Researcher: The target is a DUF302 domain-containing protein from Pseudomonadota, possibly just one domain of it. Our starting binder is a 64-residue minibinder.

Target sequence: MLETTTRLDPETAVERLKQAIEAQGLKLVSHINGQANAAKIGVEVPTDQILEVFHPSYAVRVWQACKHAGIDIPLRIHVSGEGGVLCIRTRSAREVFKPWASPELDAIGAELDPKLQAILDTLEAA

Starting binder: GLFAGVDEAAFSPDQREEYQSMRQVYARWAGYFTADPESESNREGLAELTELMRALLEKLEAQN

Here is the predicted structure of the unmutated complex.
């Protein structure tokens, strides 16, 4: 598990994560804002957001190596919190791919994990 | 589209299986990038996916 915390507000934290994803050469594939979705039905909740992250080149490599590992991609960054502190978590790509017992997936995981860590590092407290 | 003009009947059974798998992967990942057509990042992602799959499709067809 890769994780960090920040005192940034959710909007600022998410914007920094989006910028960091692109800076690492990855794409924001999908974004689910649970707080905004709850508000649509009149329910107020703390922030709970999922940023789904990958890249077409990694997606093609995963498919070529082990197409069934497609169930584990894109990778997910979770943003949650209460009381002025956000927790940002993601499973390491090595952890996600290890059950497939694929040397190529292990290699892809080793490439992605420094990128995921660099993304989270952009939210280190100033 | 990317698969227009592909003669699937010319593929061996193994090539045909690979081709169908290519179509499924392309459809899934293209779907992510077509959800917001105003996004330049999404247009870039789709273009990159398409070019990668085009190269793989050419290699598959060249096996004949």
């Amino acid at each position: 598990m890769l994780e960090t915390t920040t005192r940034l507000d959710p909007e600022t934290a998410v914007e920094r994560l989006k910028q960091a994803i692109e800076a690492q050469g990855l794409k924001l594939v999908s974004h689910i804002n649970g707080q905004a979705n709850a508000a649509k039905i009149g329910v107020e909740v703390p922030t709970d957001q999922i940023l789904e992250v990958f890249h077409p080149s990694y997606a093609v490599r995963v498919w070529q190596a082990c197409k069934h590992a497609g169930i584990d991609i894109p990778l997910r960054i979770h943003v949650s919190g209460e009381g002025g502190v956000l927790c940002i978590r993601t499973r390491s790509a090595r952890e996600v791919f290890k059950p497939w017992a694929s040397p190529e997936l292990d290699a892809i995981g080793a490439e992605l994990d420094p990128k995921l860590q660099a993304i989270l590092d952009t939210l280190e407290a100033a | 589209g990317l698969f227009a003009g592909v003669d699937e009947a010319a593929f061996s059974p193994d090539q045909r299986e690979e081709y169908q798998s290519m179509r499924q992967v392309y459809a899934r990942w293209a779907g992510y990038f077509t959800a917001d057509p105003e996004s330049e990042s999404n247009r870039e992602g789709l273009a990159e996916l398409t070019e990668l799959m085009r190269a793989l499709l050419e290699k598959l067809e060249a096996q004949n």

What is the site like?

Modeller: All structures and effects on binding here are computed, with no experiment behind them. The binder's first two helices cover a largely nonpolar patch, including target P56, A59, V60 and W63 in helices, V29 and F54 in strands, and I73 and P74 in a loop. Target E22, K27 and H55 offer polar contacts.

Researcher: Each variant is compared with the parent, the best design so far. What does G45->A do in binder helix 2, where glycine only grazes target K27 and P56?

Modeller: It is expected to enhance affinity, and joins the parent. Alanine rests against both residues, though binder L52 loses touch with P56. The methyl probably fills a small gap and steadies the helix.

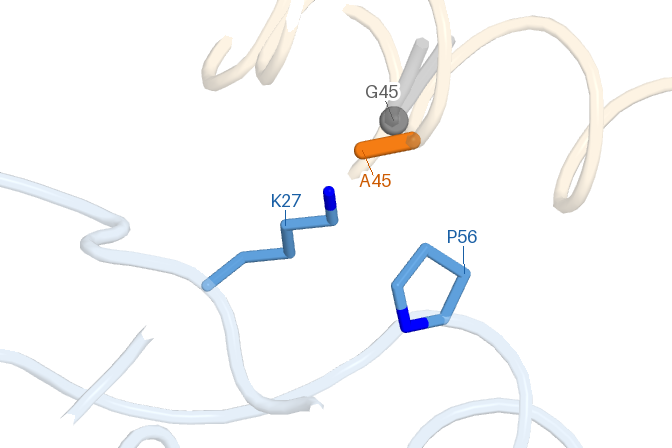
G45->A beside target K27 and P56, with the old side chain in gray, the new in orange and target residues in blue. Only one of the repeated predictions is pictured each time, with dashes for its possible hydrogen bonds; the text follows the consensus of the predictions, so the two can differ.

Researcher: In binder helix 1, F33 lies against the same target pair. What about F33->L?

Modeller: Computed binding goes down sharply. Leucine keeps P56 but misses K27. Despite new contacts elsewhere, binder E44 loses its salt bridge to K27, and binder S41 its hydrogen bond to target E22. The ring may hold the lysine in place.

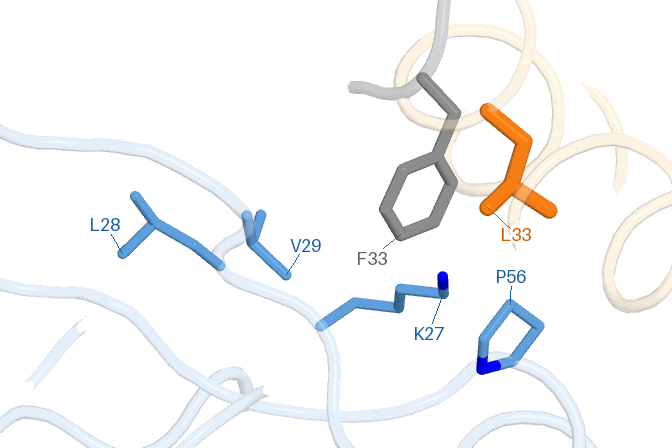
F33->L with target K27, L28, V29 and P56.

Researcher: Binder S21, in helix 1, touches and hydrogen-bonds to target W63. How does S21->F fare?

Modeller: It ranks far lower. Phenylalanine contacts target W63 and K67 but cannot make the hydrogen bond, which the added bulk apparently fails to repay.

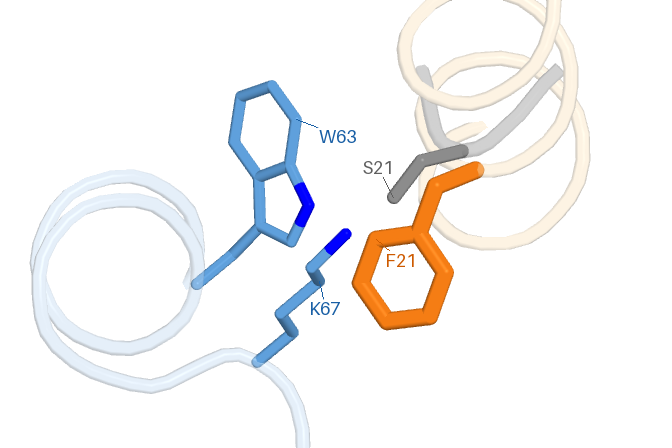
S21->F with target W63 and K67.

Researcher: Suppose we pair Y32->N with L49->Q. Binder Y32 in helix 1 rests on target V29, and L49 in helix 2 on target P56.

Modeller: That is expected to hurt badly, and the binder has no reliable placement. Both changes put polar amides against nonpolar surface, a plausible cause, but their shares can't be separated.

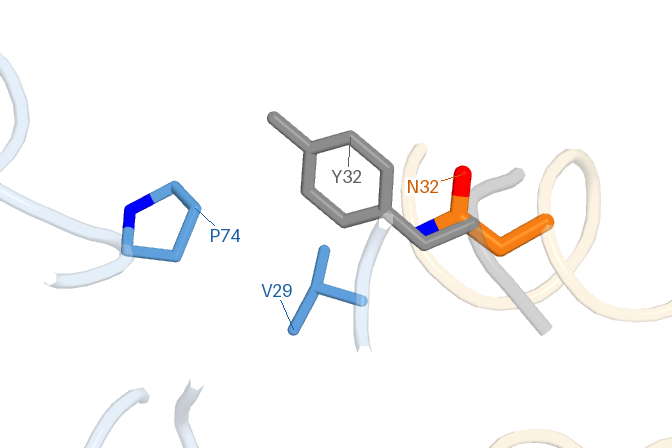
Y32->N near target V29 and P74, with the variant superimposed on the parent's pose.

Researcher: Binder E18, in helix 1, sits against target W63. What happens with E18->Y?

Modeller: Computed binding goes up, so this becomes the parent. Tyrosine keeps the contact, and binder M53 now reaches W63 too. An aromatic ring likely suits the tryptophan better than a charged group does.

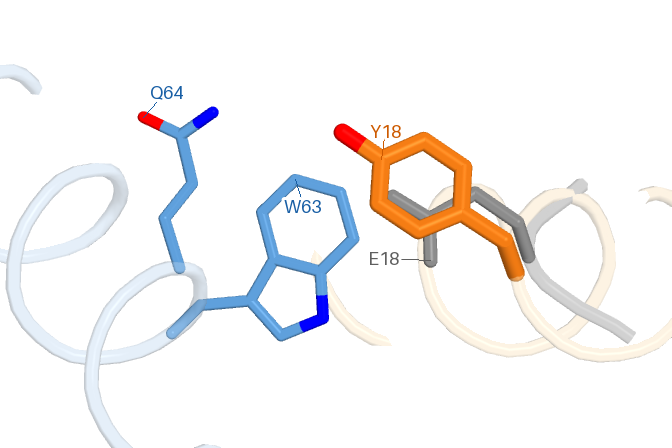
E18->Y with target W63 and Q64.

Researcher: Take F33->V with S41->K. Binder F33 covers target K27 and P56. In helix 2, S41 now hydrogen-bonds to target E22 and K27, including a backbone bond with K27.

Modeller: The pair is expected to reduce affinity greatly, and the binding mode becomes uncertain. Valine may be too short, while lysine removes the hydroxyl and brings positive charge near K27. Either could be responsible.

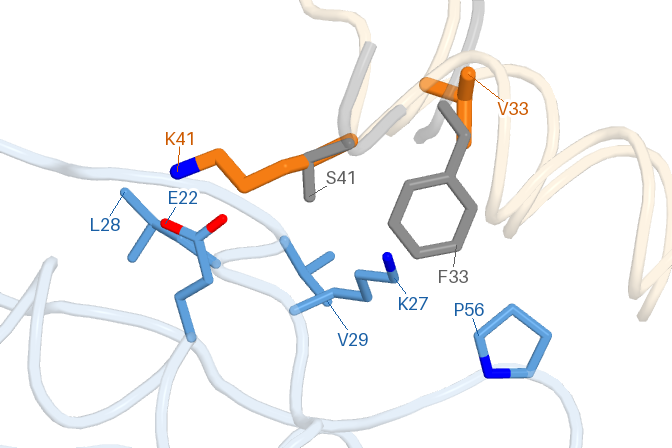
S41->K and F33->V with target E22, K27, L28, V29 and P56.

Researcher: How about E48->Q with L52->A in binder helix 2? E48 leans on target H55, and L52 on target S57 and V60.

Modeller: This variant ranks much lower. Glutamine hydrogen-bonds to H55, but alanine retains only V60. Binder E17 gains a salt bridge to target K67, while binder E44 loses its own to K27. Thinner packing may contribute, though neither change is isolated.

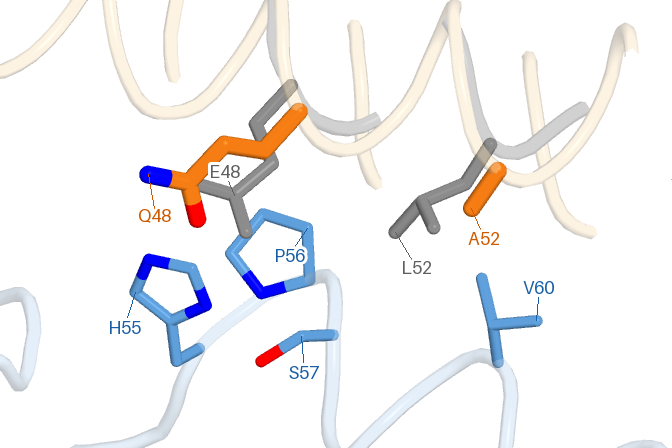
L52->A and E48->Q with target H55, P56, S57 and V60.

Researcher: What does E44->I do, given that binder E44 in helix 2 forms that salt bridge with target K27?

Modeller: It is expected to hurt. Isoleucine finds no lasting contact with the target, so the likely cost is the lost charge pair.

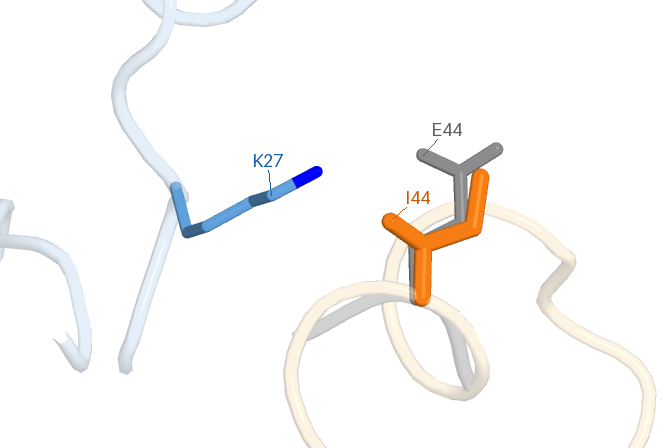
E44->I with target K27.

Researcher: And A45->S, where the binder's alanine nestles against target K27 and P56?

Modeller: Computed binding goes down. Serine touches only P56, binder F33 slips off K27, and binder S41 loses its backbone bond there. This spot seems to prefer a methyl to either a polar group or no side chain.

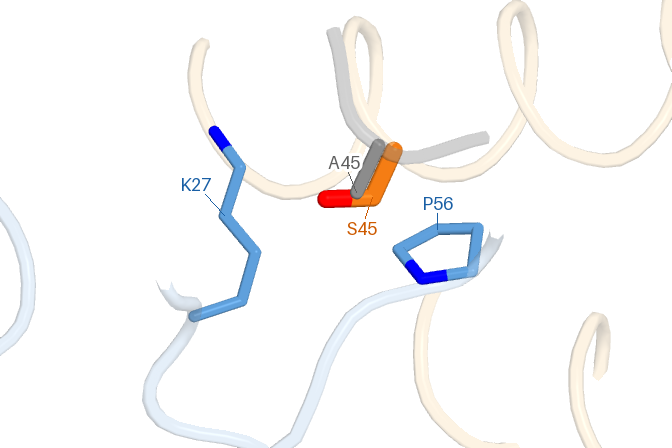
A45->S with target K27 and P56.

Researcher: Consider E48->Y with L49->I. Binder E48 contacts target H55, and L49 target P56.

Modeller: Together they rank far lower. Tyrosine spreads over target H55, P56 and S57, and isoleucine over P56 and V60, yet binder S41 loses its hydrogen bonds to target E22 and K27. The new shapes may displace helix 2, so broader local contact can carry a price elsewhere.

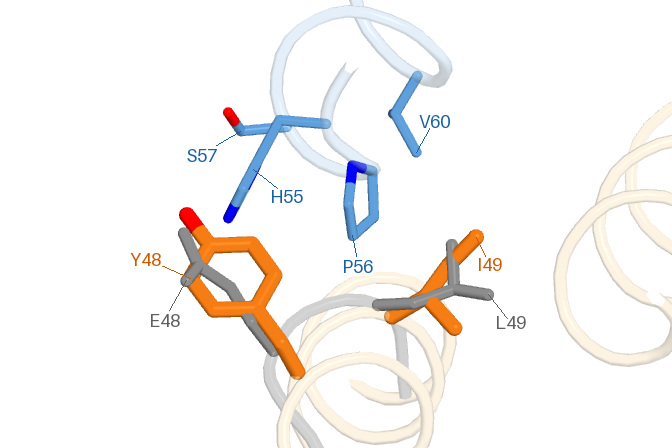
E48->Y and L49->I with target H55, P56, S57 and V60.

Researcher: What about S41->T, at the binder serine that bonds to target E22 and K27?

Modeller: It is expected to reduce affinity. Threonine has a hydroxyl too, but merely brushes those residues. Its extra methyl probably spoils the hydrogen-bond geometry.

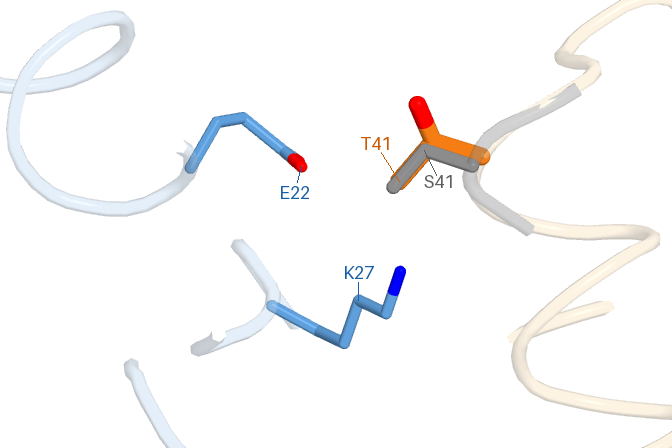
S41->T with target E22 and K27.

Researcher: How does F33->H compare, replacing the binder ring that covers target K27 and P56?

Modeller: Computed binding falls steeply. Histidine holds no consistent contact, and binder S41 loses its bonds to K27. A smaller, polar ring seems a poor match for proline and the lysine's carbon chain.

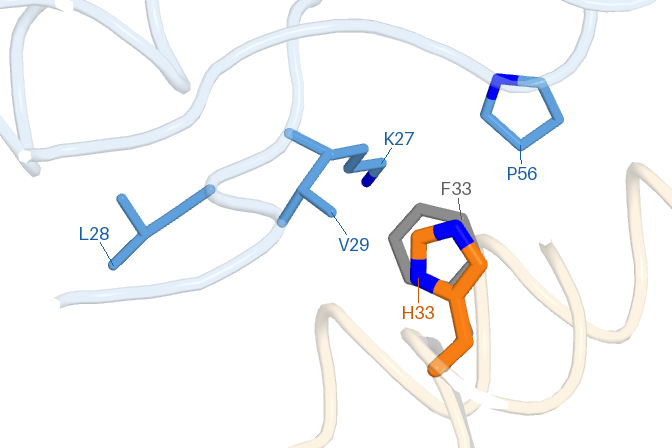
F33->H with target K27, L28, V29 and P56.

Researcher: Now S21->I with W29->G, both in binder helix 1. S21 bonds to target W63, and W29 sits among target F54, A59, I73 and P74.

Modeller: The variant ranks far lower, with no dependable bound arrangement. Glycine would leave that nonpolar pocket empty and loosen the helix, and isoleucine cannot replace serine's hydrogen bond. Both may matter.

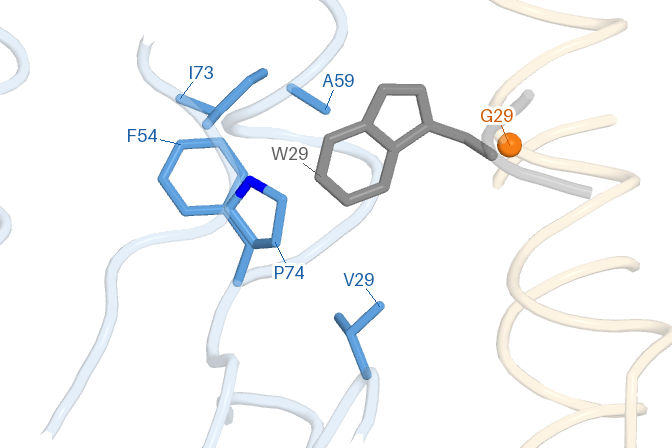
W29->G with target V29, F54, A59, I73 and P74.

Researcher: And W29->Y alone, in that same target pocket?

Modeller: It is expected to hurt considerably. Tyrosine reaches target A59 and I73 but not F54 or P74. The pocket appears to need tryptophan's broader double ring.

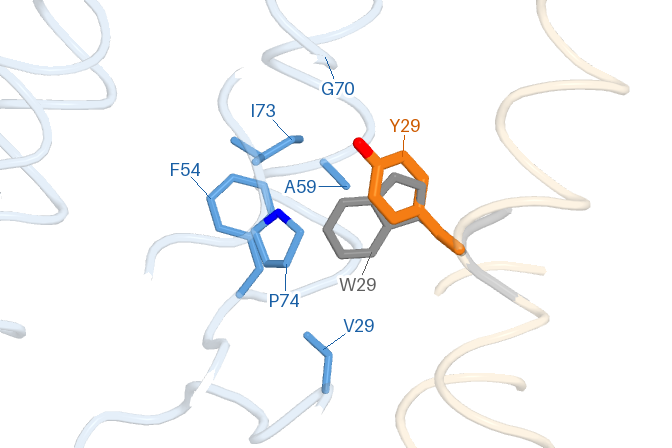
W29->Y with target V29, F54, A59, G70, I73 and P74.

Researcher: Binder V25, in helix 1, touches target W63. What comes of V25->M?

Modeller: Computed binding is about level, so the parent keeps valine. Methionine extends to target A59 and V60 as well as W63. The contacts don't explain why this brings no gain.

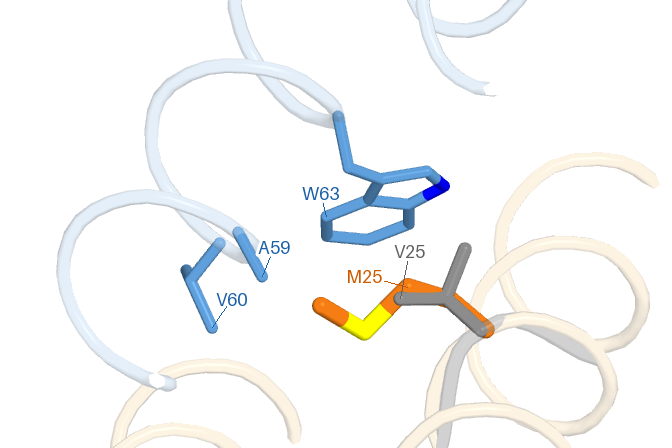
V25->M with target A59, V60 and W63.

Researcher: What about Y32->T, where the binder's tyrosine lies on target V29?

Modeller: That is expected to reduce affinity severely, and the binder's position becomes unclear. This single change suggests that the large ring matters, in line with the earlier variant carrying asparagine here.

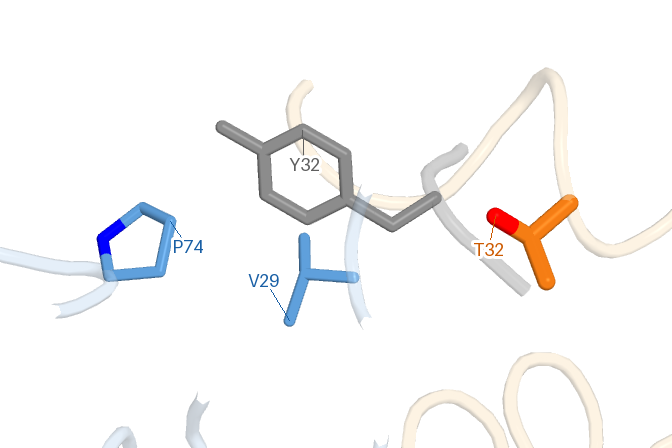
Y32->T near target V29 and P74, with the variant superimposed on the parent's pose.

Researcher: Take V25->F with L56->I. Binder V25 meets target W63, and L56 in helix 2 meets target Q64.

Modeller: The pair is expected to help, and both changes enter the parent. Phenylalanine covers target A59, V60 and W63, and isoleucine contacts W63 instead of Q64. Binder S21 keeps only its hydrogen bond to W63, and S41 loses its backbone bond to target K27. A snugger fit around the tryptophan is plausible, but methionine reached the same residues as phenylalanine without benefit, and neither change can be credited alone.

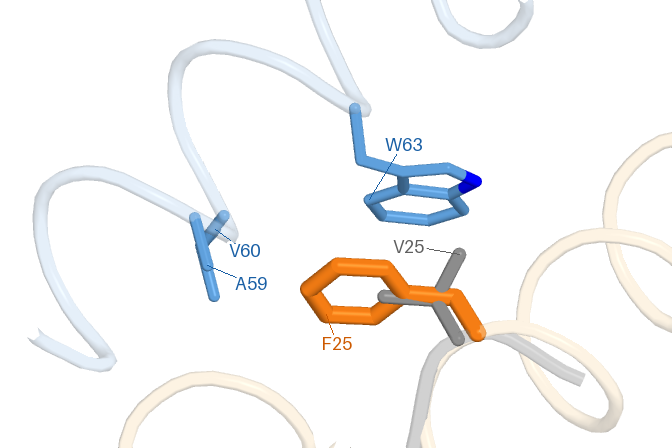
V25->F with target A59, V60 and W63.

Researcher: Binder F33 now touches target K27, V29 and P56. What does F33->W do?

Modeller: It ranks about the same, so phenylalanine stays. Tryptophan keeps K27 and P56 and gives up V29, while hydrogen-bonding to the backbone of target L28. The trade seems even. Unlike leucine or histidine, both large aromatics maintain contact with K27.

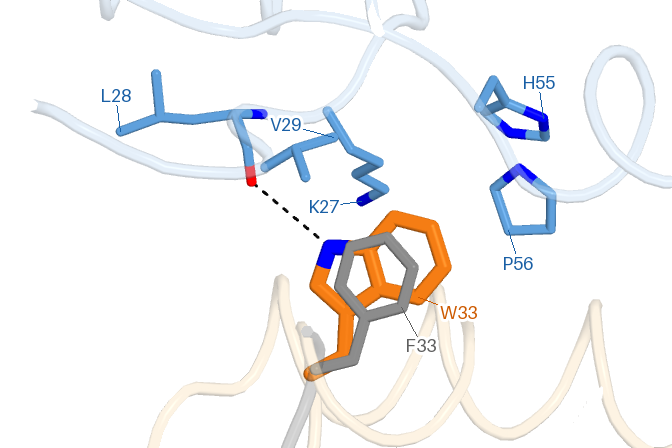
F33->W with target K27, L28, V29, H55 and P56.

Researcher: Which design is best overall?

Modeller: The one carrying G45->A, E18->Y, V25->F and L56->I. It ranks far higher than the start, and its interface is predicted with confidence.

Final binder: GLFAGVDEAAFSPDQREYYQSMRQFYARWAGYFTADPESESNREALAELTELMRAILEKLEAQN

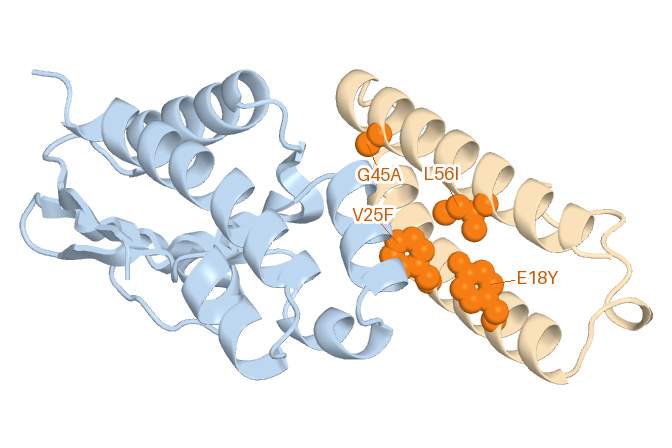
The final complex, with the target in pale blue, the binder in pale orange and side chains that differ from the start as orange spheres.

Researcher: So what does this target want from a binder?

Modeller: The predictions favor large aromatics along binder helix 1: W29 in the pocket of target F54, A59, I73 and P74, Y32 over target V29, and phenylalanine or tryptophan at 33 against target K27 and P56. They also favor surrounding target W63 with binder Y18, M22, F25, M53 and I56, while binder S21 supplies a hydrogen bond. Binder R28 bonds to the backbone of target G70 and I73, though its importance is untested.

In binder helix 2, they favor a small nonpolar A45, the S41 hydroxyl for target E22 and K27, and an acidic E44 opposite K27. Binder E48 by target H55, and L49 and L52 over the target's P56 to V60 stretch, look worth keeping, although they are only changed in pairs. The predictions argue against shrinking the aromatics, putting polar groups on the nonpolar patch, enlarging either serine, or gaining contacts at the expense of the bonds around target K27.